The target is large ribosomal subunit protein bL9 from Planctomycetota, a component of the bacterial ribosome. The site is a set of strands carrying several nonpolar side chains, together with neighbouring loops rich in acidic residues.

Target sequence: MTTRKMRTPTFPRLPKGPNGGIQLMLIQNVEHLGKAGDVVEVKPGHANNYLLPEGLAIVATDHHKRMVDKHRAKLAEIEKQRLASLRQLADQLSKQSINVEANANDEGHLYGSVGATEIVSALKANGFTITSEQVRLEGVLKELGLYTVKIQLHQEVGTELKVWVVPTAAN

The binder is a nanobody of 117 residues, with this starting sequence: EVQLVESGGGLVQPGRSLTLSCAASGSIADSDLVGWYRQAPGKQRELVAYILGEDTIYADSVKGRFTISRDNAKNSIYLQMNSLRPEDTALYYCARVINSRRGVLYWGQGTQVTVSS

This is the structural model for those sequences.
Amino acid sequence: MTTRKMRTPTFPRLPKGPNGGIQLMLIQNVEHLGKAGDVVEVKPGHANNYLLPEGLAIVATDHHKRMVDKHRAKLAEIEKQRLASLRQLADQLSKQSINVEANANDEGHLYGSVGATEIVSALKANGFTITSEQVRLEGVLKELGLYTVKIQLHQEVGTELKVWVVPTAAN
Amino acid sequence: EVQLVESGGGLVQPGRSLTLSCAASGSIADSDLVGWYRQAPGKQRELVAYILGEDTIYADSVKGRFTISRDNAKNSIYLQMNSLRPEDTALYYCARVINSRRGVLYWGQGTQVTVSS
Repeated sequence: MTTRKMRTPTFPRLPKGPNGGIQLMLIQNVEHLGKAGDVVEVKPGHANNYLLPEGLAIVATDHHKRMVDKHRAKLAEIEKQRLASLRQLADQLSKQSINVEANANDEGHLYGSVGATEIVSALKANGFTITSEQVRLEGVLKELGLYTVKIQLHQEVGTELKVWVVPTAAN
Repeated sequence: EVQLVESGGGLVQPGRSLTLSCAASGSIADSDLVGWYRQAPGKQRELVAYILGEDTIYADSVKGRFTISRDNAKNSIYLQMNSLRPEDTALYYCARVINSRRGVLYWGQGTQVTVSS
């Protein structure tokens, strides 16, 4: 029984990049070159003697580039829609006032405090789902009063919420 | 010592209106937090409304029907109650928090509102 040698696969004609190099899409992170999914232009020797044989990259055809561009455009549209929804929520919050009932002594100092957790709970009771990390306080609220509290929904989307800290009815 | 005295309660028919007044013995400043609570028989006291400066907040059950206001020159706080319902039957209390950062809380003795046919 004779073992047949496999023929070396012939590579298709490699597409040239803007600088005359070979355009590849990385399928693994390559130190000093890029991350998986990046389209890079390299010298033909680097492509043919290292990146392609070692399985670190594939040839970036016009089809691959169009697929990457289409995917990026889709992600950008999804993010645009998400930001639009967050801006709508921010507008609703800026028009909202919420109350947090708290126990206070005769001087109006709270026995405890009102922090992000209490504000999140009051917002949930009013139909708003916000995380404690989105509530920006420079400390906790220790006195009765009306406060303007910053809500940061996203890096680019912030708003202000009126929070009434009022005496609890139970005392 | 600051005293708060409520008045204007009474027996009224459903759908009618009533104005509650709260007289304060001391001066009321725009920076004071002033409001109304109520306690129905067998229930815990609940928030009705607060006013601070031009800002107001109302309990959901009274929005659009009740209006809180104040007249600092008369040292008085008002609650206009329109379209009264039997559920509004309660003892109504005035509350005041003096707005230095020390926020002393004062309560009135209450005025009874009874809504029945």

Structures and outcomes here all come from computing and comparing predicted complexes, not from measurement. Residues are numbered sequentially along each chain rather than by an antibody scheme. Each mutant is made from, and compared with, the working design, meaning the best one so far.

Does a mutant with tyrosine 50 to phenylalanine and isoleucine 51 to tyrosine bind more tightly or more loosely than the starting design? More loosely, by prediction. In the binder's CDR2 loop, Tyr50 rests against the target's Trp164, Val166 and Pro167, while Ile51 only grazes Trp164. The mutant cannot be placed on the target with confidence. Either the lost hydroxyl or the added bulk could be responsible.

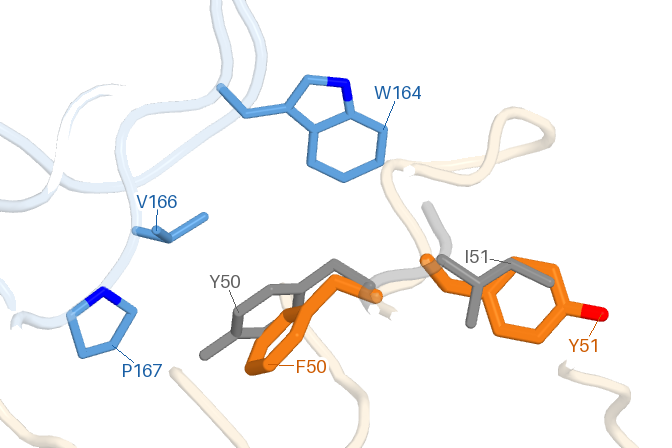
Tyrosine 50 to phenylalanine and isoleucine 51 to tyrosine, laid onto the earlier pose, with old side chains gray, new ones orange and target Trp164, Val166 and Pro167 blue. Throughout, dashed lines are the polar contacts of just the one model drawn; only those that persist from model to model count as bonds in the text.

Does predicted binding survive aspartate 55 to alanine intact? No, it weakens. Asp55 in CDR2 forms a salt bridge with the target's Lys162 and lies against its Leu146 and Trp164. The mutant has no reliable pose, but alanine is short and uncharged, so losing the charge pair is a likely cause.

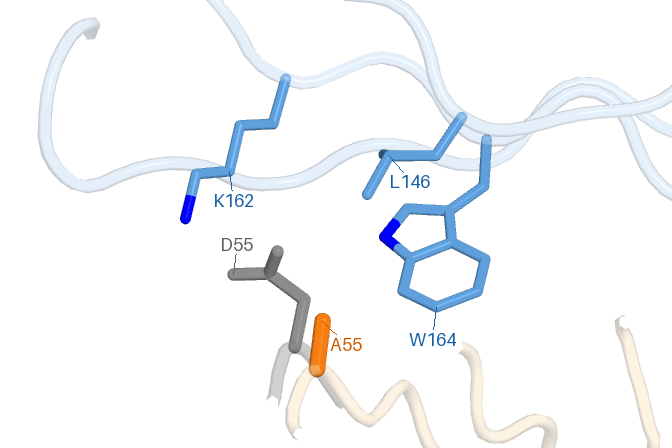
Aspartate 55 to alanine, with target Leu146, Lys162 and Trp164.

Would valine 104 to arginine help or hurt the modelled interaction? Neither, really. Val104 in CDR3 skims the target's Asp106, Glu107 and Gly108. Arginine leans on Asp106 but forms no salt bridge, despite its acidic surroundings. The working design keeps valine.

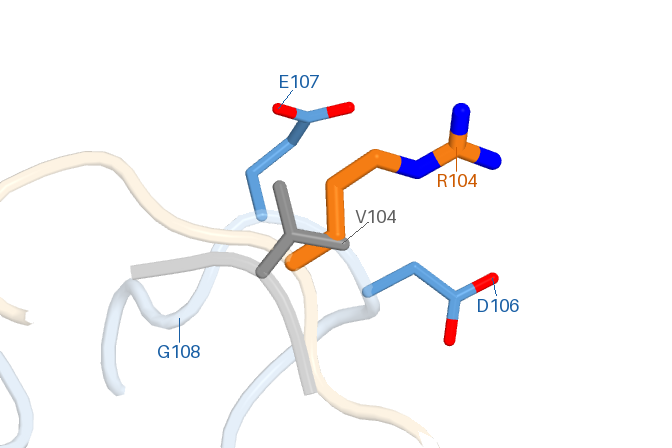
Valine 104 to arginine, with target Asp106, Glu107 and Gly108.

Is leucine 33 to tyrosine expected to enhance or reduce affinity? It is expected to reduce it. Leu33 in CDR1 sits against the target's Trp164, and with tyrosine there the binder's placement becomes uncertain. The larger, stiffer ring may not fit beside the tryptophan.

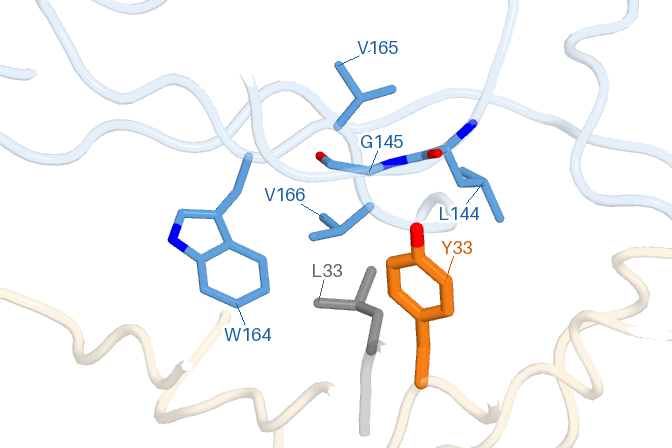
Leucine 33 to tyrosine, with target Leu144, Gly145, Trp164, Val165 and Val166.

Does glycine 103 to lysine leave affinity unchanged? No, predicted affinity increases. Gly103 in CDR3 offers just a backbone hydrogen bond to the target's Gly108. Lysine bonds instead to the backbone of target Glu107, and adds a salt bridge with Glu143 and a hydrogen bond to the backbone of Leu144. Its long, positive side chain appears to let one residue link two target loops. Lys103 joins the working design.

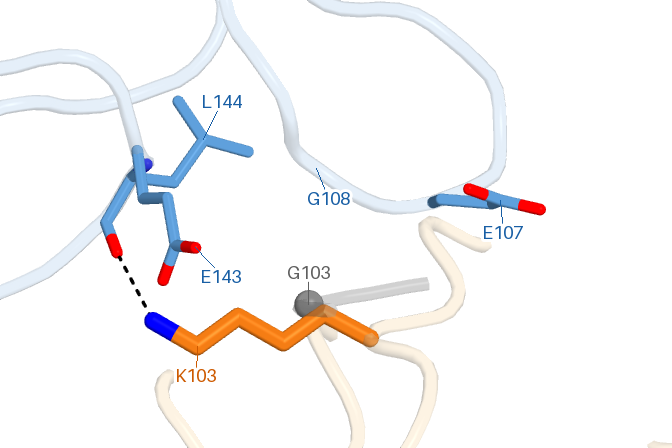
Glycine 103 to lysine, with target Glu107, Gly108, Glu143 and Leu144.

With leucine 52 to tryptophan, does the binder hold the target more tightly or more loosely? Far more loosely, as computed. Leu52 in CDR2 nestles against the target's Leu146 and Trp164, whereas the mutant finds no convincing pose. Tryptophan is also hydrophobic, so its size or shape is the probable difficulty.

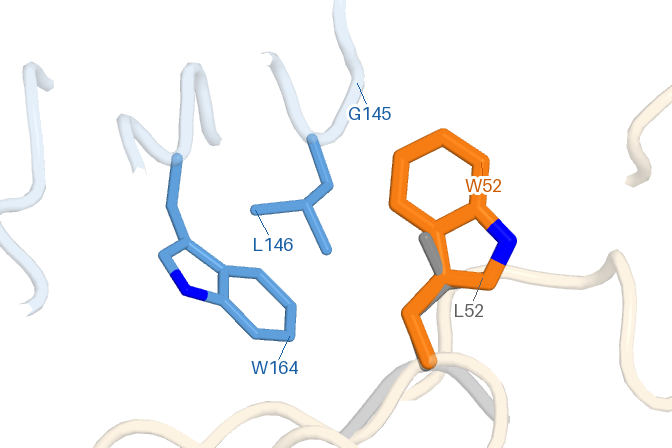
Leucine 52 to tryptophan, with target Gly145, Leu146 and Trp164.

Does predicted binding come through isoleucine 57 to alanine plus arginine 102 to tyrosine intact? No, it weakens greatly. Ile57 in CDR2 covers the target's Ser97, Ile98, Asn99 and Trp164, and Arg102 in CDR3 forms a salt bridge with target Glu107. No dependable complex emerges for the mutant. It gives up both nonpolar surface and a charge, and this comparison alone cannot separate their effects.

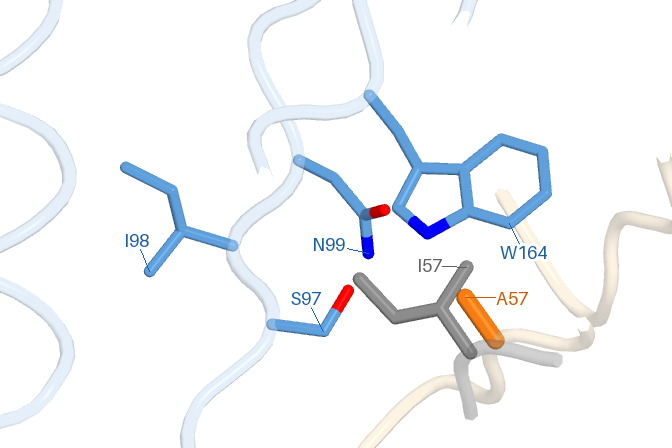
Isoleucine 57 to alanine, with target Ser97, Ile98, Asn99 and Trp164.

Would valine 104 to arginine help or hurt in the current working design? It is predicted to help. Here valine only brushes the target's Asp106. Arginine makes a backbone-to-backbone hydrogen bond with that residue, lies against target Glu107 and forms a salt bridge with Glu143. The same substitution is neutral beside the binder's Gly103, so its value depends on its neighbour, perhaps because Lys103 changes how the loop sits. Arg104 is carried forward.

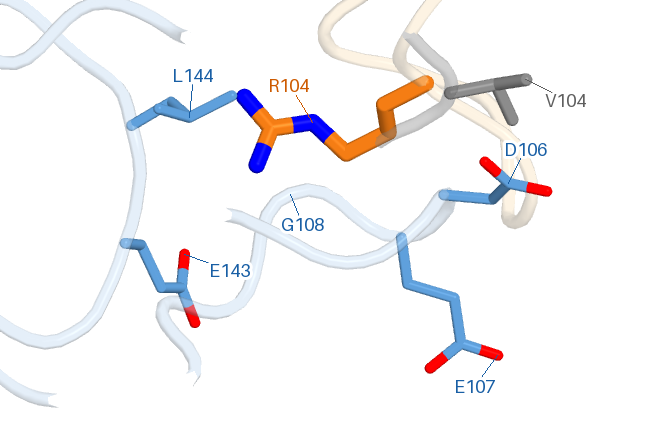
Valine 104 to arginine, with target Asp106, Glu107, Gly108, Glu143 and Leu144.

Are tyrosine 50 to phenylalanine and lysine 103 to tyrosine together expected to raise or lower affinity? They are expected to lower it sharply. Phe50 keeps the tyrosine's contacts with target Trp164 and Val166 and adds Pro167. Lys103, which now rests on target Asp106, gives way to a ring lying against Glu107 and Gly108, with a backbone hydrogen bond to Glu107. These contacts do not explain the drop. The missing hydroxyl, the missing charge or both may matter.

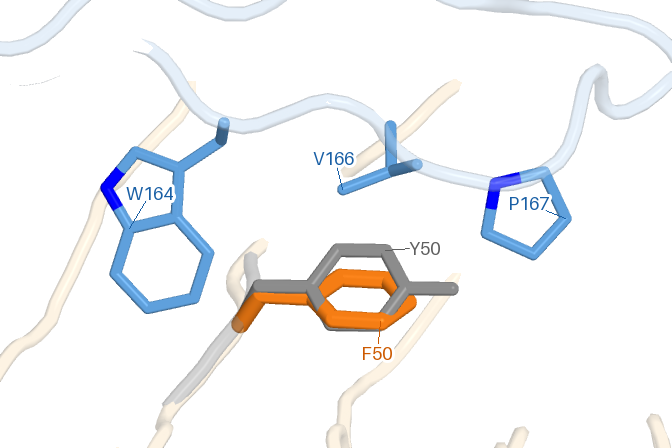
Tyrosine 50 to phenylalanine, with target Trp164, Val166 and Pro167.

Do valine 97 to tyrosine and arginine 102 to tyrosine leave affinity unchanged? No, predicted affinity rises. Val97 in CDR3 touches the target's Leu144 and Pro167. Tyr97 keeps Leu144, trades Pro167 for Gly108, and hydrogen bonds to target Glu143 and the backbone of Glu107. Tyr102 gives up the arginine's salt bridge with Glu107 and makes no lasting contact.

Nearby, the binder's Arg104 and Leu105 settle against target Asp106, and Leu105 also reaches Leu144. The contacts suggest Tyr97 as the source of the gain, but neither substitution is tested alone. Both enter the working design.

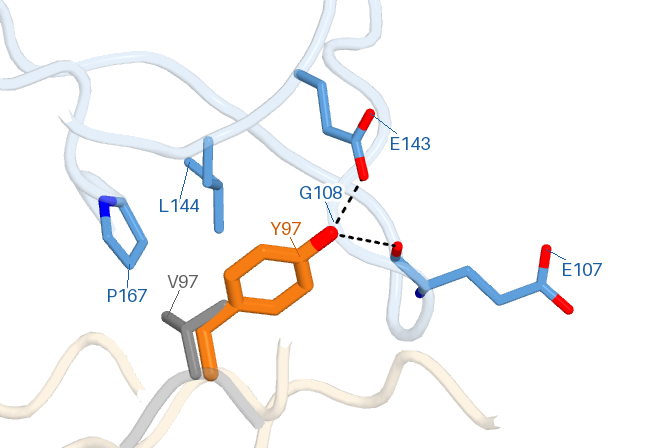
Valine 97 to tyrosine, with target Glu107, Gly108, Glu143, Leu144 and Pro167.

Does leucine 105 to tyrosine make binding tighter or looser? Much looser, by prediction. Leu105 in CDR3 fits against the target's Asp106, Leu144 and Pro167, and its backbone bonds to that of Asp106. Tyrosine retains only the Asp106 contacts. The binder's Arg104 also parts from Asp106, and its framework Trp107 from target Pro167 and Ala169, suggesting that the ring displaces its neighbours.

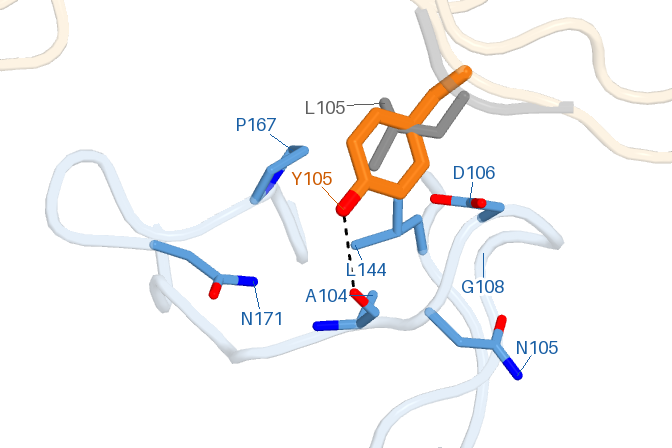
Leucine 105 to tyrosine, with target residues including Asp106, Leu144 and Pro167.

Does predicted binding survive lysine 103 to serine intact? No, it weakens. In this working design, Lys103 once again forms a salt bridge with the target's Glu143. Serine merely grazes target Asp106 and Glu107, and probably lacks both the reach and the charge to replace it.

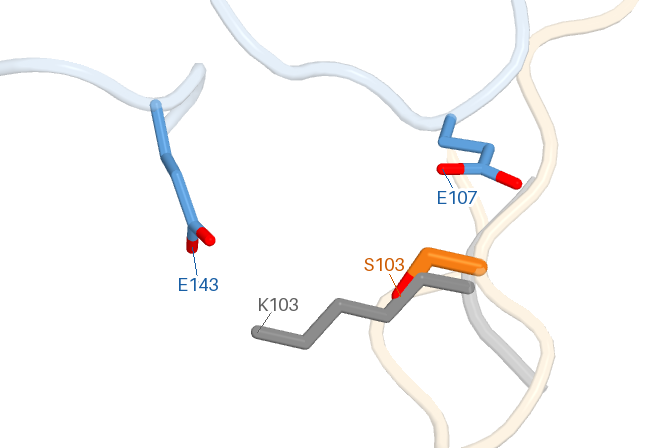
Lysine 103 to serine, with target Glu107 and Glu143.

Would arginine 104 to alanine help or hurt the modelled interaction? It makes little difference. Arg104 now lies against the target's Asp106 without a salt bridge, and alanine keeps faint contact with Asp106 and Glu107. With the binder's Tyr97 and Lys103 engaging target Glu143, the arginine may have become dispensable. The working design still retains it.

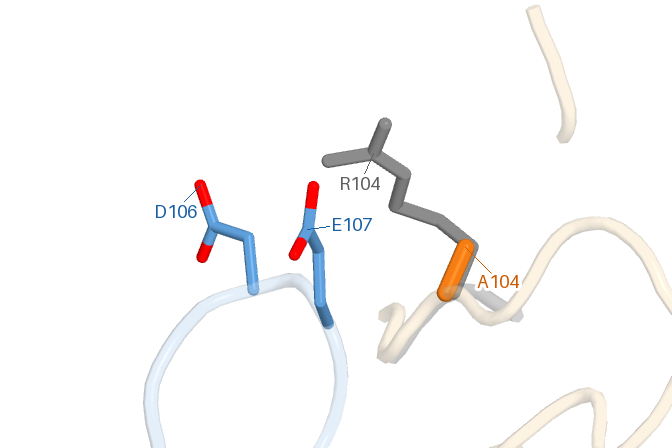
Arginine 104 to alanine, with target Asp106 and Glu107.

Is tyrosine 50 to aspartate expected to enhance or reduce affinity? A large reduction is expected. The tyrosine ring covers the target's Trp164 and Val166, and the mutant cannot be positioned reliably. Aspartate removes that cover and brings a charge to a nonpolar patch, where shedding water is likely to be costly.

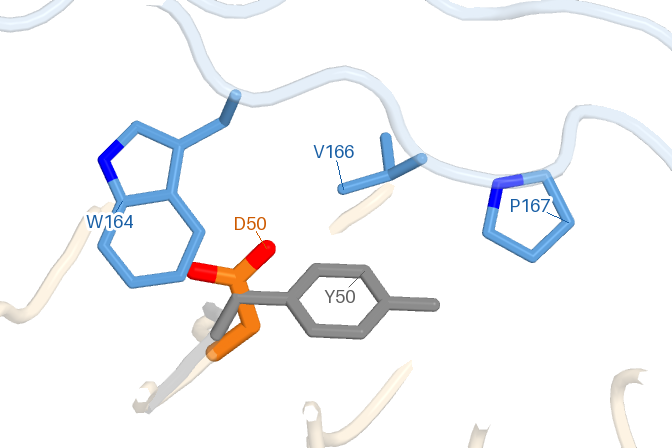
Tyrosine 50 to aspartate, laid onto the earlier pose, with target Trp164, Val166 and Pro167.

Does leucine 105 to asparagine leave affinity unchanged? No, predicted affinity falls steeply. The backbone hydrogen bond to target Asp106 persists, but the packing against Asp106, Leu144 and Pro167 disappears. The binder's Trp107 loses target Ala169, although its Lys103 gains contact with Glu107. Asparagine is close to leucine in size, which points to a need for nonpolar character here.

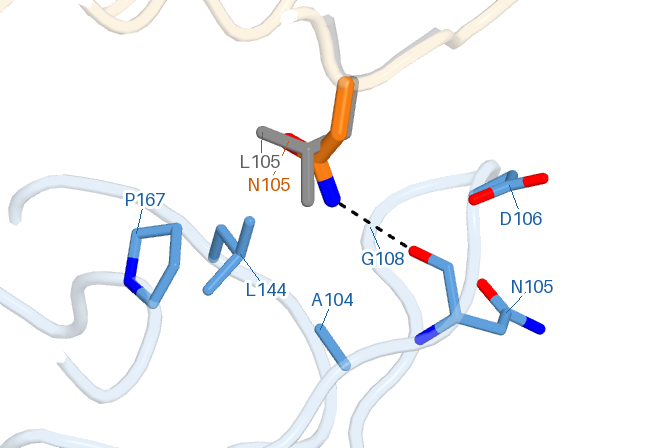
Leucine 105 to asparagine, with target residues including Asp106, Leu144 and Pro167.

With tyrosine 50 to glutamate, does the mutant bind more tightly or more loosely than the working design? Far more loosely, as computed. The ring that meets target Trp164 and Val166 is again gone, and the pose is again uncertain. Glutamate reaches farther than aspartate, but an acid of either length seems ill suited to this surface.

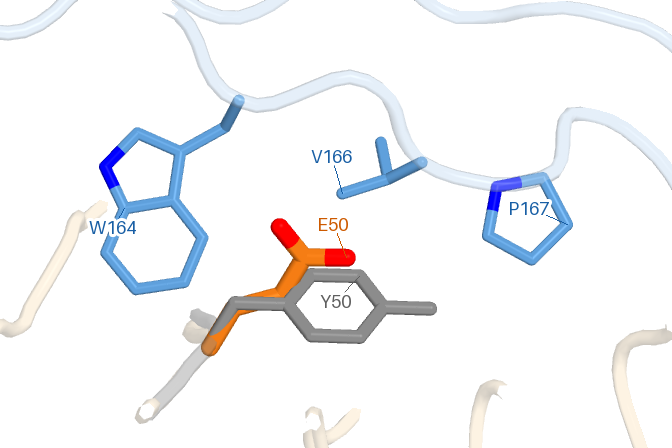
Tyrosine 50 to glutamate, laid onto the earlier pose, with target Trp164, Val166 and Pro167.

Does predicted binding survive isoleucine 57 to methionine intact? Yes, essentially intact. Methionine keeps the isoleucine's contacts with target Asn99 and Trp164 while letting go of Ser97 and Ile98. A similarly sized nonpolar side chain that reaches the first pair may be enough. Ile57 stays in the working design.

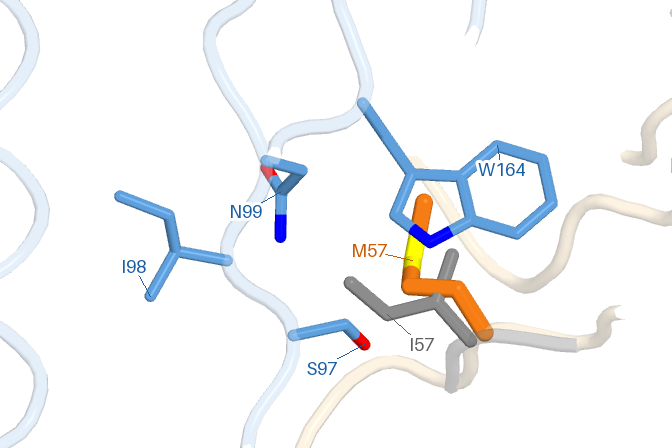
Isoleucine 57 to methionine, with target Ser97, Ile98, Asn99 and Trp164.

Would leucine 105 to glutamine help or hurt the interaction? It is predicted to hurt. Glutamine preserves the contacts with target Asp106 and Leu144 and adds a hydrogen bond to the backbone of the target's Asn105. However, it misses Pro167, and the binder's Trp107 loses target Ala169. Keeping Leu144 may explain why it costs less than tyrosine or asparagine.

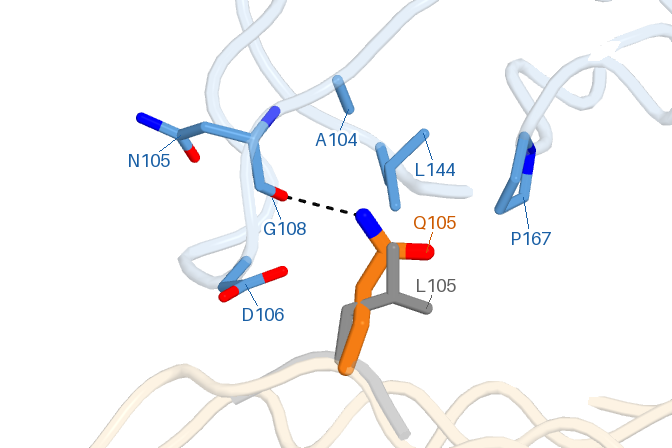
Leucine 105 to glutamine, with target residues including Asn105, Asp106, Leu144 and Pro167.

The best design of the series combines valine 97 to tyrosine, arginine 102 to tyrosine, glycine 103 to lysine and valine 104 to arginine, all in CDR3. It is predicted to bind far better than the starting design, and its interface is modelled with confidence.

Final sequence: EVQLVESGGGLVQPGRSLTLSCAASGSIADSDLVGWYRQAPGKQRELVAYILGEDTIYADSVKGRFTISRDNAKNSIYLQMNSLRPEDTALYYCARYINSRYKRLYWGQGTQVTVSS

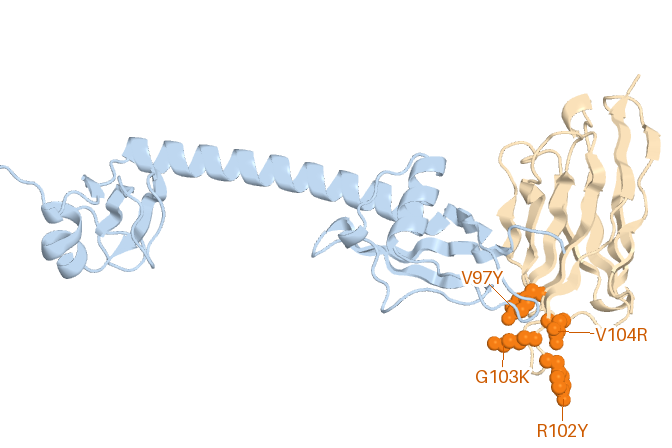
The whole final complex, with the target pale blue, the binder pale orange and side chains that differ from the start as orange spheres.

Against this target, the predictions favor snug nonpolar packing around its Trp164, supplied by the binder's Leu33, Tyr50, Leu52 and Ile57, with methionine tolerated at 57. Beside that patch they favor Asp55, paired with target Lys162. The binder's framework residues Tyr37, Arg45, Leu47 and Trp107 also touch the target, though no mutant tests them.

At the target's acidic loops, they favor a long, positive side chain at binder position 103, within reach of target Glu143, and the Tyr97 and Tyr102 pair, of which only Tyr97 makes steady contact. Arginine at binder position 104 helps in just one of the settings tried. Binder position 105 does best with leucine, which spans target Leu144 and Pro167.

The predictions argue against large aromatic rings at binder positions 33, 52 and 105, acids at 50, polar amides at 105, and short, uncharged replacements for Asp55 or Lys103.